Side-chain changes in a minibinder against a nitroreductase

The target was a nitroreductase, or possibly one domain of it.

Target sequence: MPLEGEYEPSPEKWVRDQVELYERTGGREGNTLPGRPEPVVVFTTRGAKSGKVRKNPLMRVEHDGVYAMVASQGGAPKHPTWYFNLKAHPDQVTVQDGDRVRDGVAREVEGAEYDQWWERAVAAYRDYADYQQKTDRKIPIVLVEPTS

Starting minibinder, 93 residues: QYKLSAAERARSRREIRRLLRKLLRNPGNEEKVDEDVVSRFFQNISWEDPGVTNEAALRRFLRRELGDLVNEGEIEFLVRLYNKFLEKMKPHI

This is the structural model for those sequences.
């Protein structure tokens, strides 16, 4: 249980409510984002500067027990805050997939490994291809490789 | 596999109707709408009917479940709010 500490909920109420429902029900409820059929998982990270615990529902991109976090921001020009959390504290990430909670270690992928995971990400959520076209930044993919 | 309890379903339906009334206080005026009300409305709809994943599905839901409470103009207003909400949600994906 590496992610203990003061929890800082999302400033977005619907995000807070999504996380609460997902966690309380073991992912039986709140397992899709509003308006989308694709499943989500909940990641917990350590705030880069604050050291507070942060939680984000993201699209489920999984292969052989490894999860990908796609830093798309819907094609916005800047990386999401959780990306910087993982850069600062790569050994402090938890993924909850349904009722299964696993600690992991984050690593950003590049090159051919990036291309492979990008294909998996688009297969999981087709709109990622559109988001990449809206921004000049290459959308990072950060893998969470479970340790336990 | 998962199903809402009868009590949970009743609460979700009441919440959808409550939020709808708030959204329709200023019909056609998207700028005066409380964004928290918008996000909660569509969140409760997706919990009630996970098949609401696009505009067509939303229109069907609104006509089927809320047809006594909304006219076609109000449906189109809600569809516009839905599209704005989806855009605001994208940074969290």
């Amino acid at each position: 249980m590496p992610l203990e500490g003061e929890y800082e909920p999302s400033p977005e109420k619907w995000v807070r409510d999504q996380v609460e429902l997902y966690e309380r029900t073991g992912g039986r409820e709140g397992n899709t984002l509003p308006g989308r059929p694709e499943p989500v998982v909940v990641f917990t990270t350590r705030g880069a500067k604050s050291g507070k615990v942060r939680k984000n529902p993201l699209m489920r991109v999984e292969h052989d027990g490894v999860y990908a976090m796609v830093a798309s921001q819907g094609g916005a020009p800047k990386h999401p805050t959780w990306y910087f959390n993982l850069k600062a504290h790569p050994d402090q990430v938890t993924v909850q997939d349904g009722d299964r909670v696993r600690d992991g270690v984050a690593r950003e992928v590049e090159g051919a490994e990036y291309d492979q995971w990008w294909e998996r990400a688009v297969a999981a959520y087709r709109d990622y291809a559109d988001y990449q076209q809206k921004t000049d930044r290459k959308i990072p993919i950060v893998l969470v490789e479970p340790t336990s | 596999q998962y199903k809402l309890s009868a009590a949970e379903r009743a609460r979700s339906r009441r919440e959808i109707r409550r939020l709808l009334r708030k959204l329709l206080r200023n019909p056609g005026n998207e700028e005066k709408v409380d964004e928290d009300v918008v996000s909660r409305f569509f969140q409760n709809i997706s919990w009630e009917d996970p098949g609401v994943t696009n505009e067509a599905a939303l229109r069907r839901f609104l006509r089927r479940e809320l047809g006594d409470l909304v006219n076609e103009g109000e449906i189109e207003f809600l569809v516009r709010l839905y599209n704005k909400f989806l855009e605001k949600m994208k940074p969290h994906i």

The site included a target helix bearing Lys13, Trp14, Asp17 and Leu21, the following loop with Arg28, Glu29, Leu33 and Pro34, and a patch around Met59, Tyr125 and Tyr128. The starting binder met it mainly through helices 2 and 4 and both chain ends.

All structures and outcomes here were computed, and none was measured. Each step changed the best design so far, called the incumbent.

1. F42D brought a loss in predicted affinity. Binder Phe42, in helix 2, had only grazed target Pro34, yet the aspartate variant could not be placed reliably on the target. The ring may have supported the binder's own fold, a job a charged group would do poorly. The start remained the incumbent.

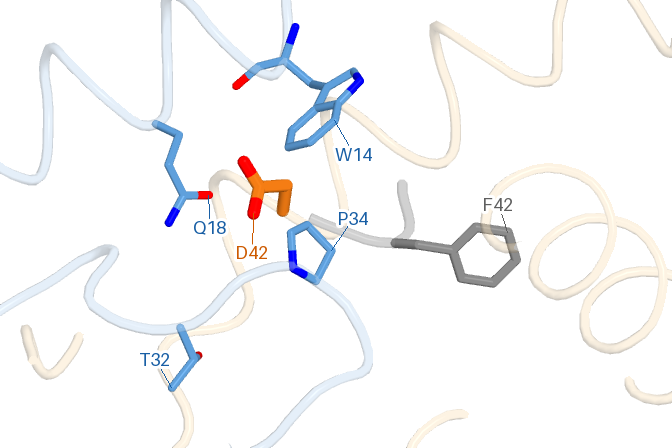
F42D laid onto the earlier design's pose, with the old side chain gray, the new one orange, and target Trp14, Gln18, Thr32 and Pro34 blue. These views use one predicted model apiece and draw its polar contacts as dashes; the text counts only contacts that most of the models share.

2. Following S12R, the modelled complex was more stable. Binder Ser12, in helix 1, had no consistent partner, whereas arginine formed a salt bridge with target Glu29. The long, positive side chain apparently crossed a gap that serine could not. This variant became the incumbent.

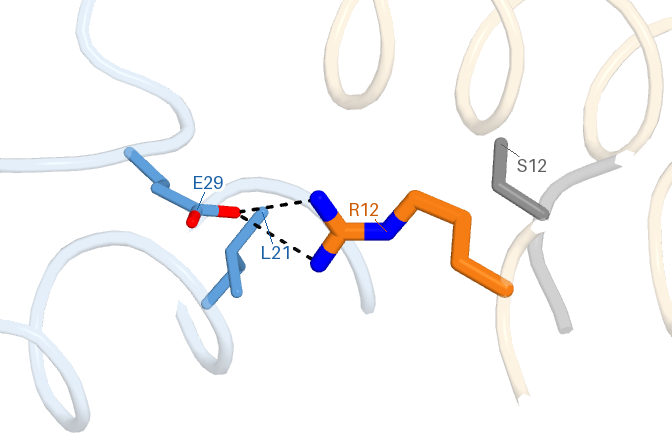
S12R with target Leu21 and Glu29.

3. Next to the incumbent, the Y82L variant was predicted to bind far worse. Binder Tyr82, in helix 4, had rested against target Gly35, and with leucine no dependable binding arrangement emerged. Glycine leaves the backbone exposed, which may suit a flat ring better than a branched chain. Tyrosine stayed.

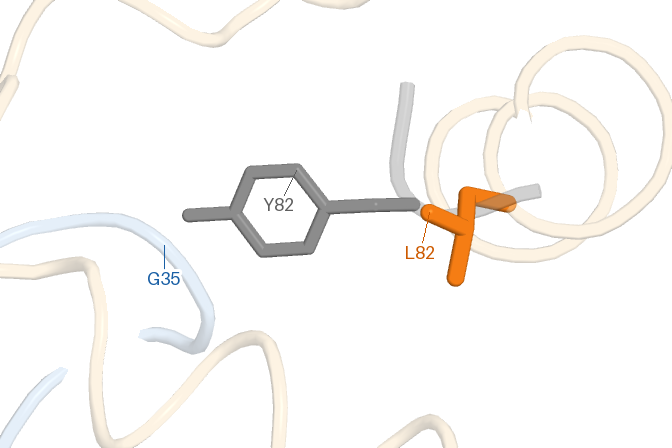
Y82L with target Gly35.

4. Variant W47R behaved as a weaker binder in the prediction and was dropped. Binder Trp47, in helix 2, had covered target Asp17 and Leu21, while arginine merely brushed target Arg28. Hydrogen bonds appeared elsewhere, but the bridge from binder Arg12 to target Glu29 broke, suggesting that the interface shifted without the broad ring.

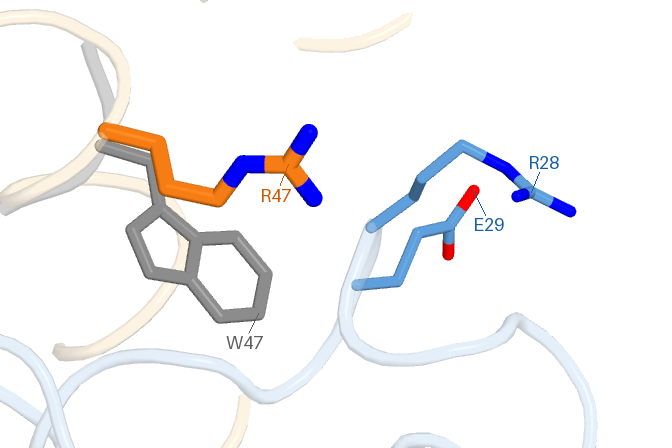
W47R with target Arg28 and Glu29, the old binder laid onto the new pose.

5. Q1R+M89V gave a gain in predicted affinity, and both changes were carried forward. Binder position 1 had no lasting target contact either way. In helix 4, Val89 kept methionine's contacts with target Trp14 and Pro34 and also met Leu33, while binder His92 and Ile93 gained hydrogen bonds to target Glu12 and Ser72, respectively. Compact valine may have fitted this nonpolar patch better, but neither change was tested alone.

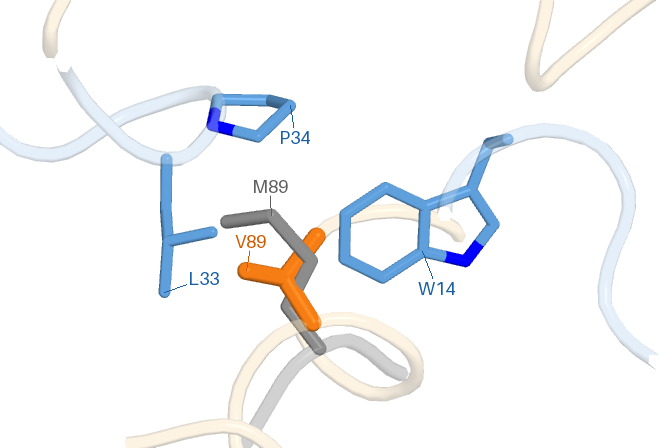
M89V with target Trp14, Leu33 and Pro34.

6. After S39L, the computed complex was less stable, so serine stayed. Both side chains lay against target Trp14 from helix 2. Binder Asp36 gained hydrogen bonds to the target backbone, but binder Phe85 lost target Trp14 and binder Ser46 lost target Pro34. The extra bulk probably disturbed the neighbouring packing.

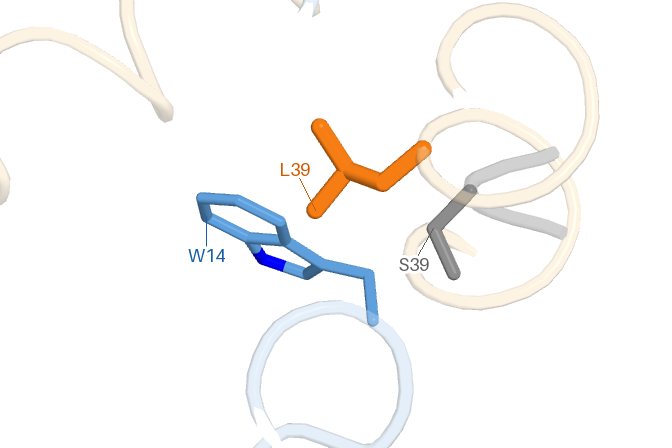
S39L with target Trp14.

7. Compared with the incumbent, Y2D was expected to bind worse and was set aside. Binder Tyr2, in the opening loop, had leaned on target Arg28, but aspartate found no regular partner. An aromatic face seemed more useful beside this arginine than an opposite charge.

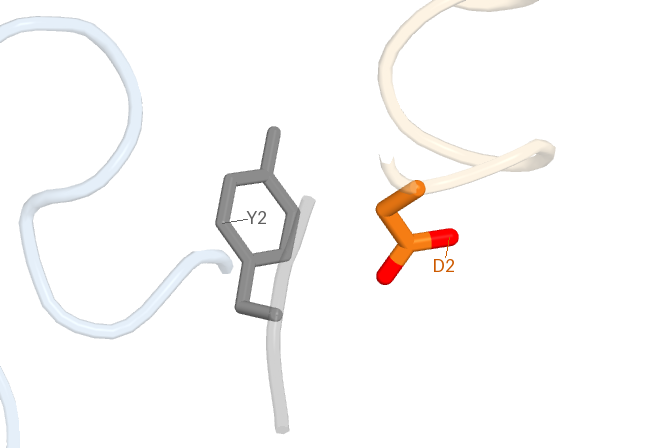
Y2D, the old binder laid onto the new pose, with no target residue near enough to draw.

8. P91R was modelled as an improved binder and became the incumbent. Proline and arginine alike only skimmed target Gln73 and Gly74, so the local contacts did not explain the gain. Removing proline may have relaxed the end of helix 4. Binder Leu86 now met target Gly35, and binder Ile93 reached target Leu33 while giving up other contacts.

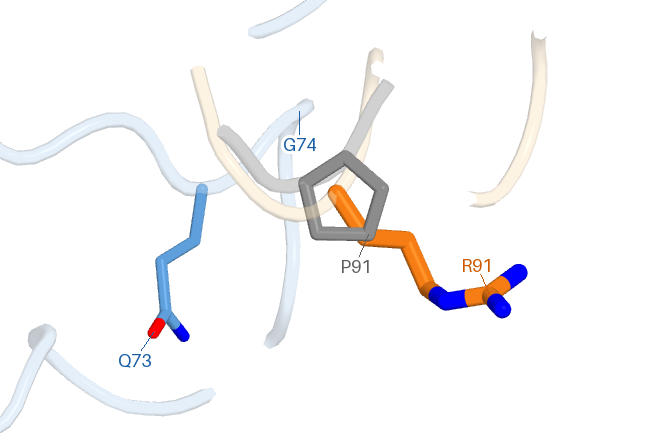
P91R with target Gln73 and Gly74.

9. F85W caused a large loss in predicted affinity and was discarded. Binder Phe85, in helix 4, had touched both target Trp14 and Pro34, but tryptophan kept only Pro34, and binder Leu86 came away from target Gly35. The larger ring probably did not fit the same space.

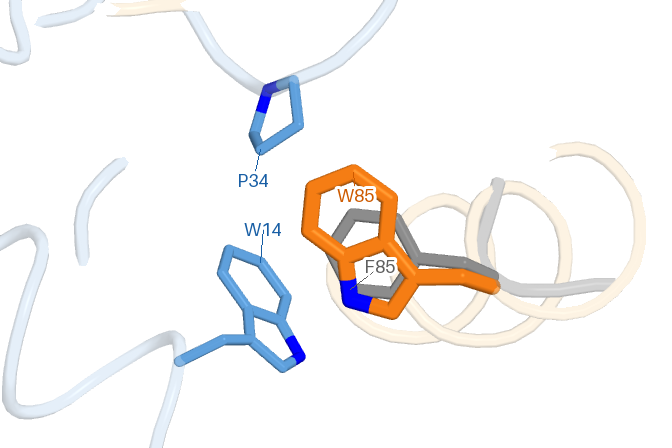
F85W with target Trp14 and Pro34.

10. With W47Y, the predicted complex was less stable, and tryptophan stayed. Tyrosine held on to target Leu21 but traded Asp17 for Gly30, while binder Leu86 lost target Gly35. An aromatic ring alone seemed insufficient, perhaps because tyrosine covered less of the target helix.

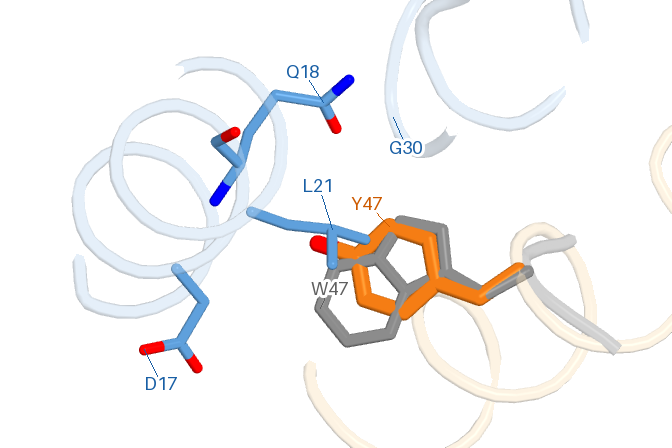
W47Y with target Asp17, Gln18, Leu21 and Gly30.

11. Against the incumbent, I93K was computed to bind worse and was not kept. The binder's terminal Ile93 had nestled among target Leu33, Met59, Tyr125 and Tyr128. Lysine reached much of that pocket and added a hydrogen bond from its backbone to Tyr128, but placing a charge in such nonpolar surroundings probably cost more.

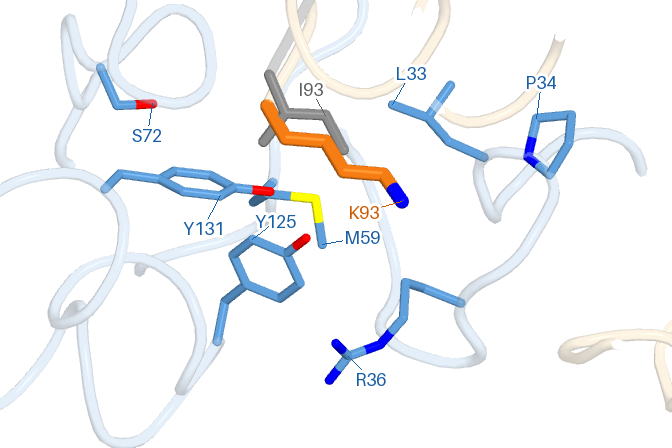
I93K with target Leu33, Pro34, Arg36, Met59, Ser72, Tyr125 and Tyr131.

12. Variant S39I behaved as a much poorer binder in the model and was rejected. Binder Ser39 had only light contact with target Trp14 in this incumbent. Isoleucine pressed against that ring, and binder Phe85 lost it, just as with leucine. Both results suggested that position 39 needed to stay small.

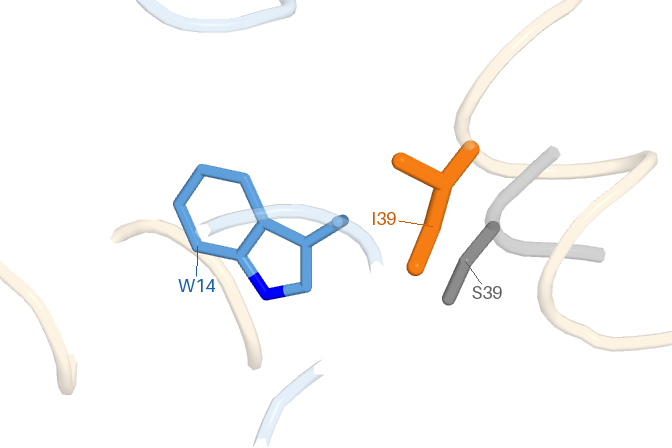
S39I with target Trp14.

13. R12K lowered predicted affinity, so arginine stayed. The salt bridge to target Glu29 dwindled to a glancing contact, and binder Glu8 ended up near that same negative residue. Lysine preserved the charge but presumably lacked arginine's reach and forked hydrogen-bonding tip.

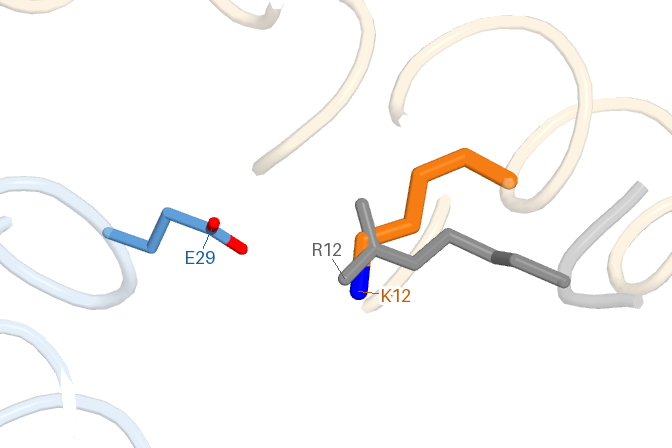
R12K with target Glu29.

14. Following I93F, the modelled complex was far less stable, and isoleucine was retained. Phenylalanine kept target Leu33 and Met59 but left Tyr125 and Tyr128 for Trp14, Val40, Pro57 and Leu58. Binder Leu86 also lost target Gly35. The ring may have been too large to sit where isoleucine had, and its new contacts did not compensate.

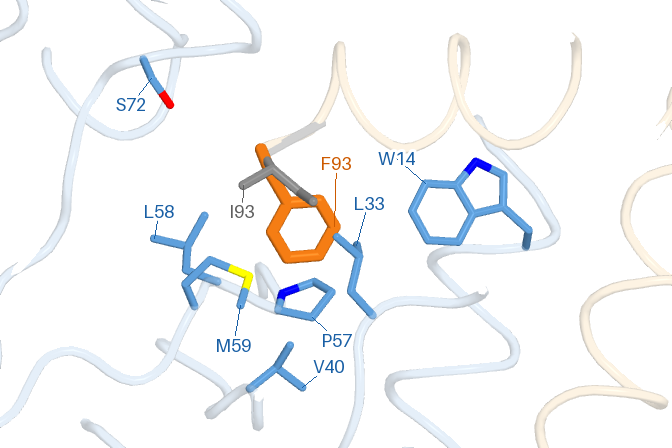
I93F with target Trp14, Leu33, Val40, Pro57, Leu58, Met59 and Ser72.

15. Next to the incumbent, R1E was predicted to bind about equally well. Binder Arg1 had lain against target Arg28 despite their shared charge, while glutamate hardly reached it. Reduced repulsion may have offset the lost packing. The incumbent stood.

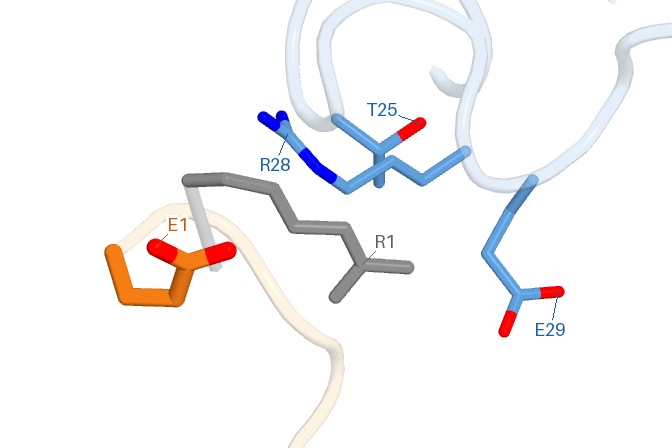
R1E with target Thr25, Arg28 and Glu29.

16. R40S emerged as a better predicted binder and became the incumbent. Binder Arg40, in helix 2, had pressed its positive charge close to target Lys13. Serine sat lightly beside Lys13 and Asp17, probably easing that repulsion. Binder Trp47 also gained target Gln18, and binder Ile93 formed a backbone hydrogen bond with target Gln73.

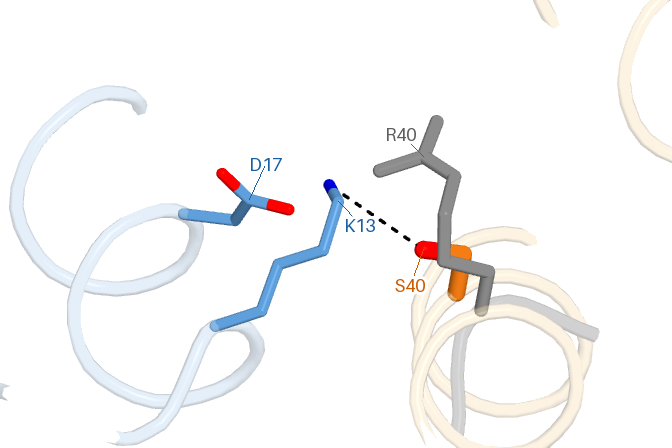
R40S with target Lys13 and Asp17.

17. W47Y, tried on the new incumbent, reduced predicted affinity and was dropped again. Tryptophan had spanned target Asp17, Gln18 and Leu21, whereas tyrosine met Leu21 and Gly30. Binder Leu86 also lost target Pro34 and Gly35. The repeat supported a need for the wider ring.

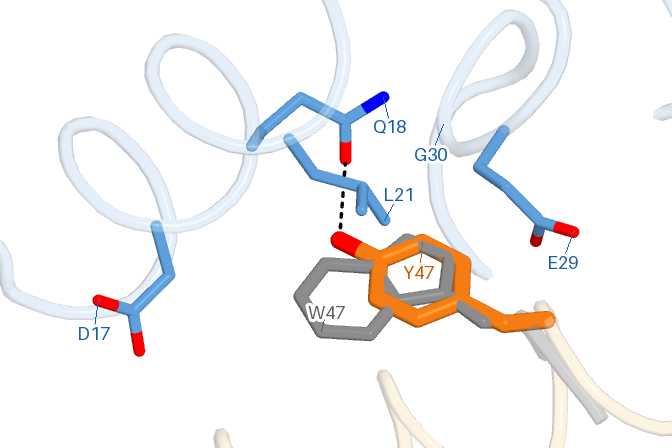
W47Y with target Asp17, Gln18, Leu21, Glu29 and Gly30.

18. After P27A+S40D, the computed complex was about as stable as before, and neither change was kept. Binder loop position 27 had no persistent target contact in either form. Asp40 made a salt bridge with target Lys13 but also approached the negative Asp17, and backbone hydrogen bonds to target Gln73 and Gly74 disappeared. These effects may have cancelled, though the paired changes could not be judged separately.

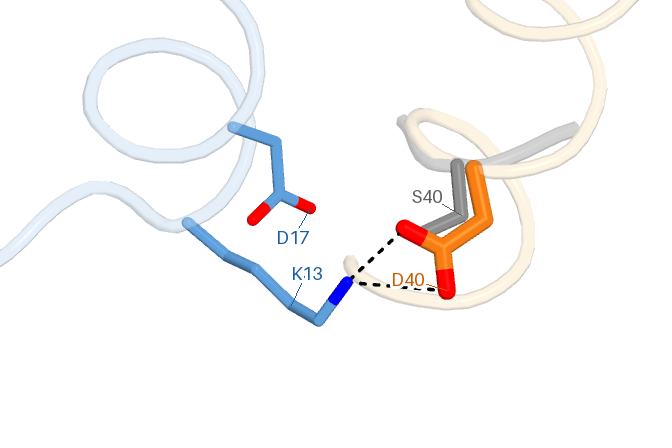
S40D with target Lys13 and Asp17.

The best design was the incumbent from step 16, carrying Q1R+S12R+R40S+M89V+P91R. It ranked far above the start in predicted binding, and its interface was modelled with confidence.

Final sequence: RYKLSAAERARRRREIRRLLRKLLRNPGNEEKVDEDVVSSFFQNISWEDPGVTNEAALRRFLRRELGDLVNEGEIEFLVRLYNKFLEKVKRHI

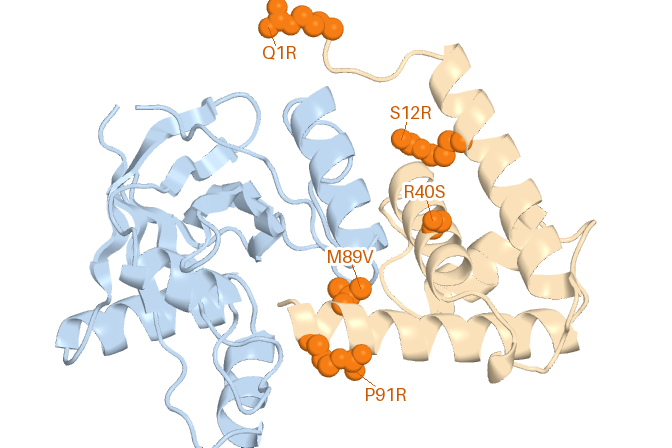
The whole final complex, with the target pale blue, the binder pale orange and side chains that differ from the start as orange spheres.

For this target, the predictions favored closely fitted nonpolar packing around Trp14, Leu33 and Pro34, supplied by binder Phe85, Val89 and Ile93, although valine was tested only in a pair. They also favored tryptophan at binder position 47 against target Leu21, arginine at 12 for target Glu29, and tyrosine at 2 beside target Arg28. Binder Phe42 and Tyr82 appeared worth keeping, though neither was a main contact in the final model. Small serines suited positions 39 and 40, and arginine was preferred to proline at 91.

The predictions disfavored extra bulk at binder positions 39, 85 and 93, the charged replacements tried at 2, 42, 47 and 93, and a positive side chain at 40 facing target Lys13. Even similar residues, such as lysine for Arg12 or tyrosine for Trp47, were expected to weaken binding, so shape appeared to matter alongside chemical class.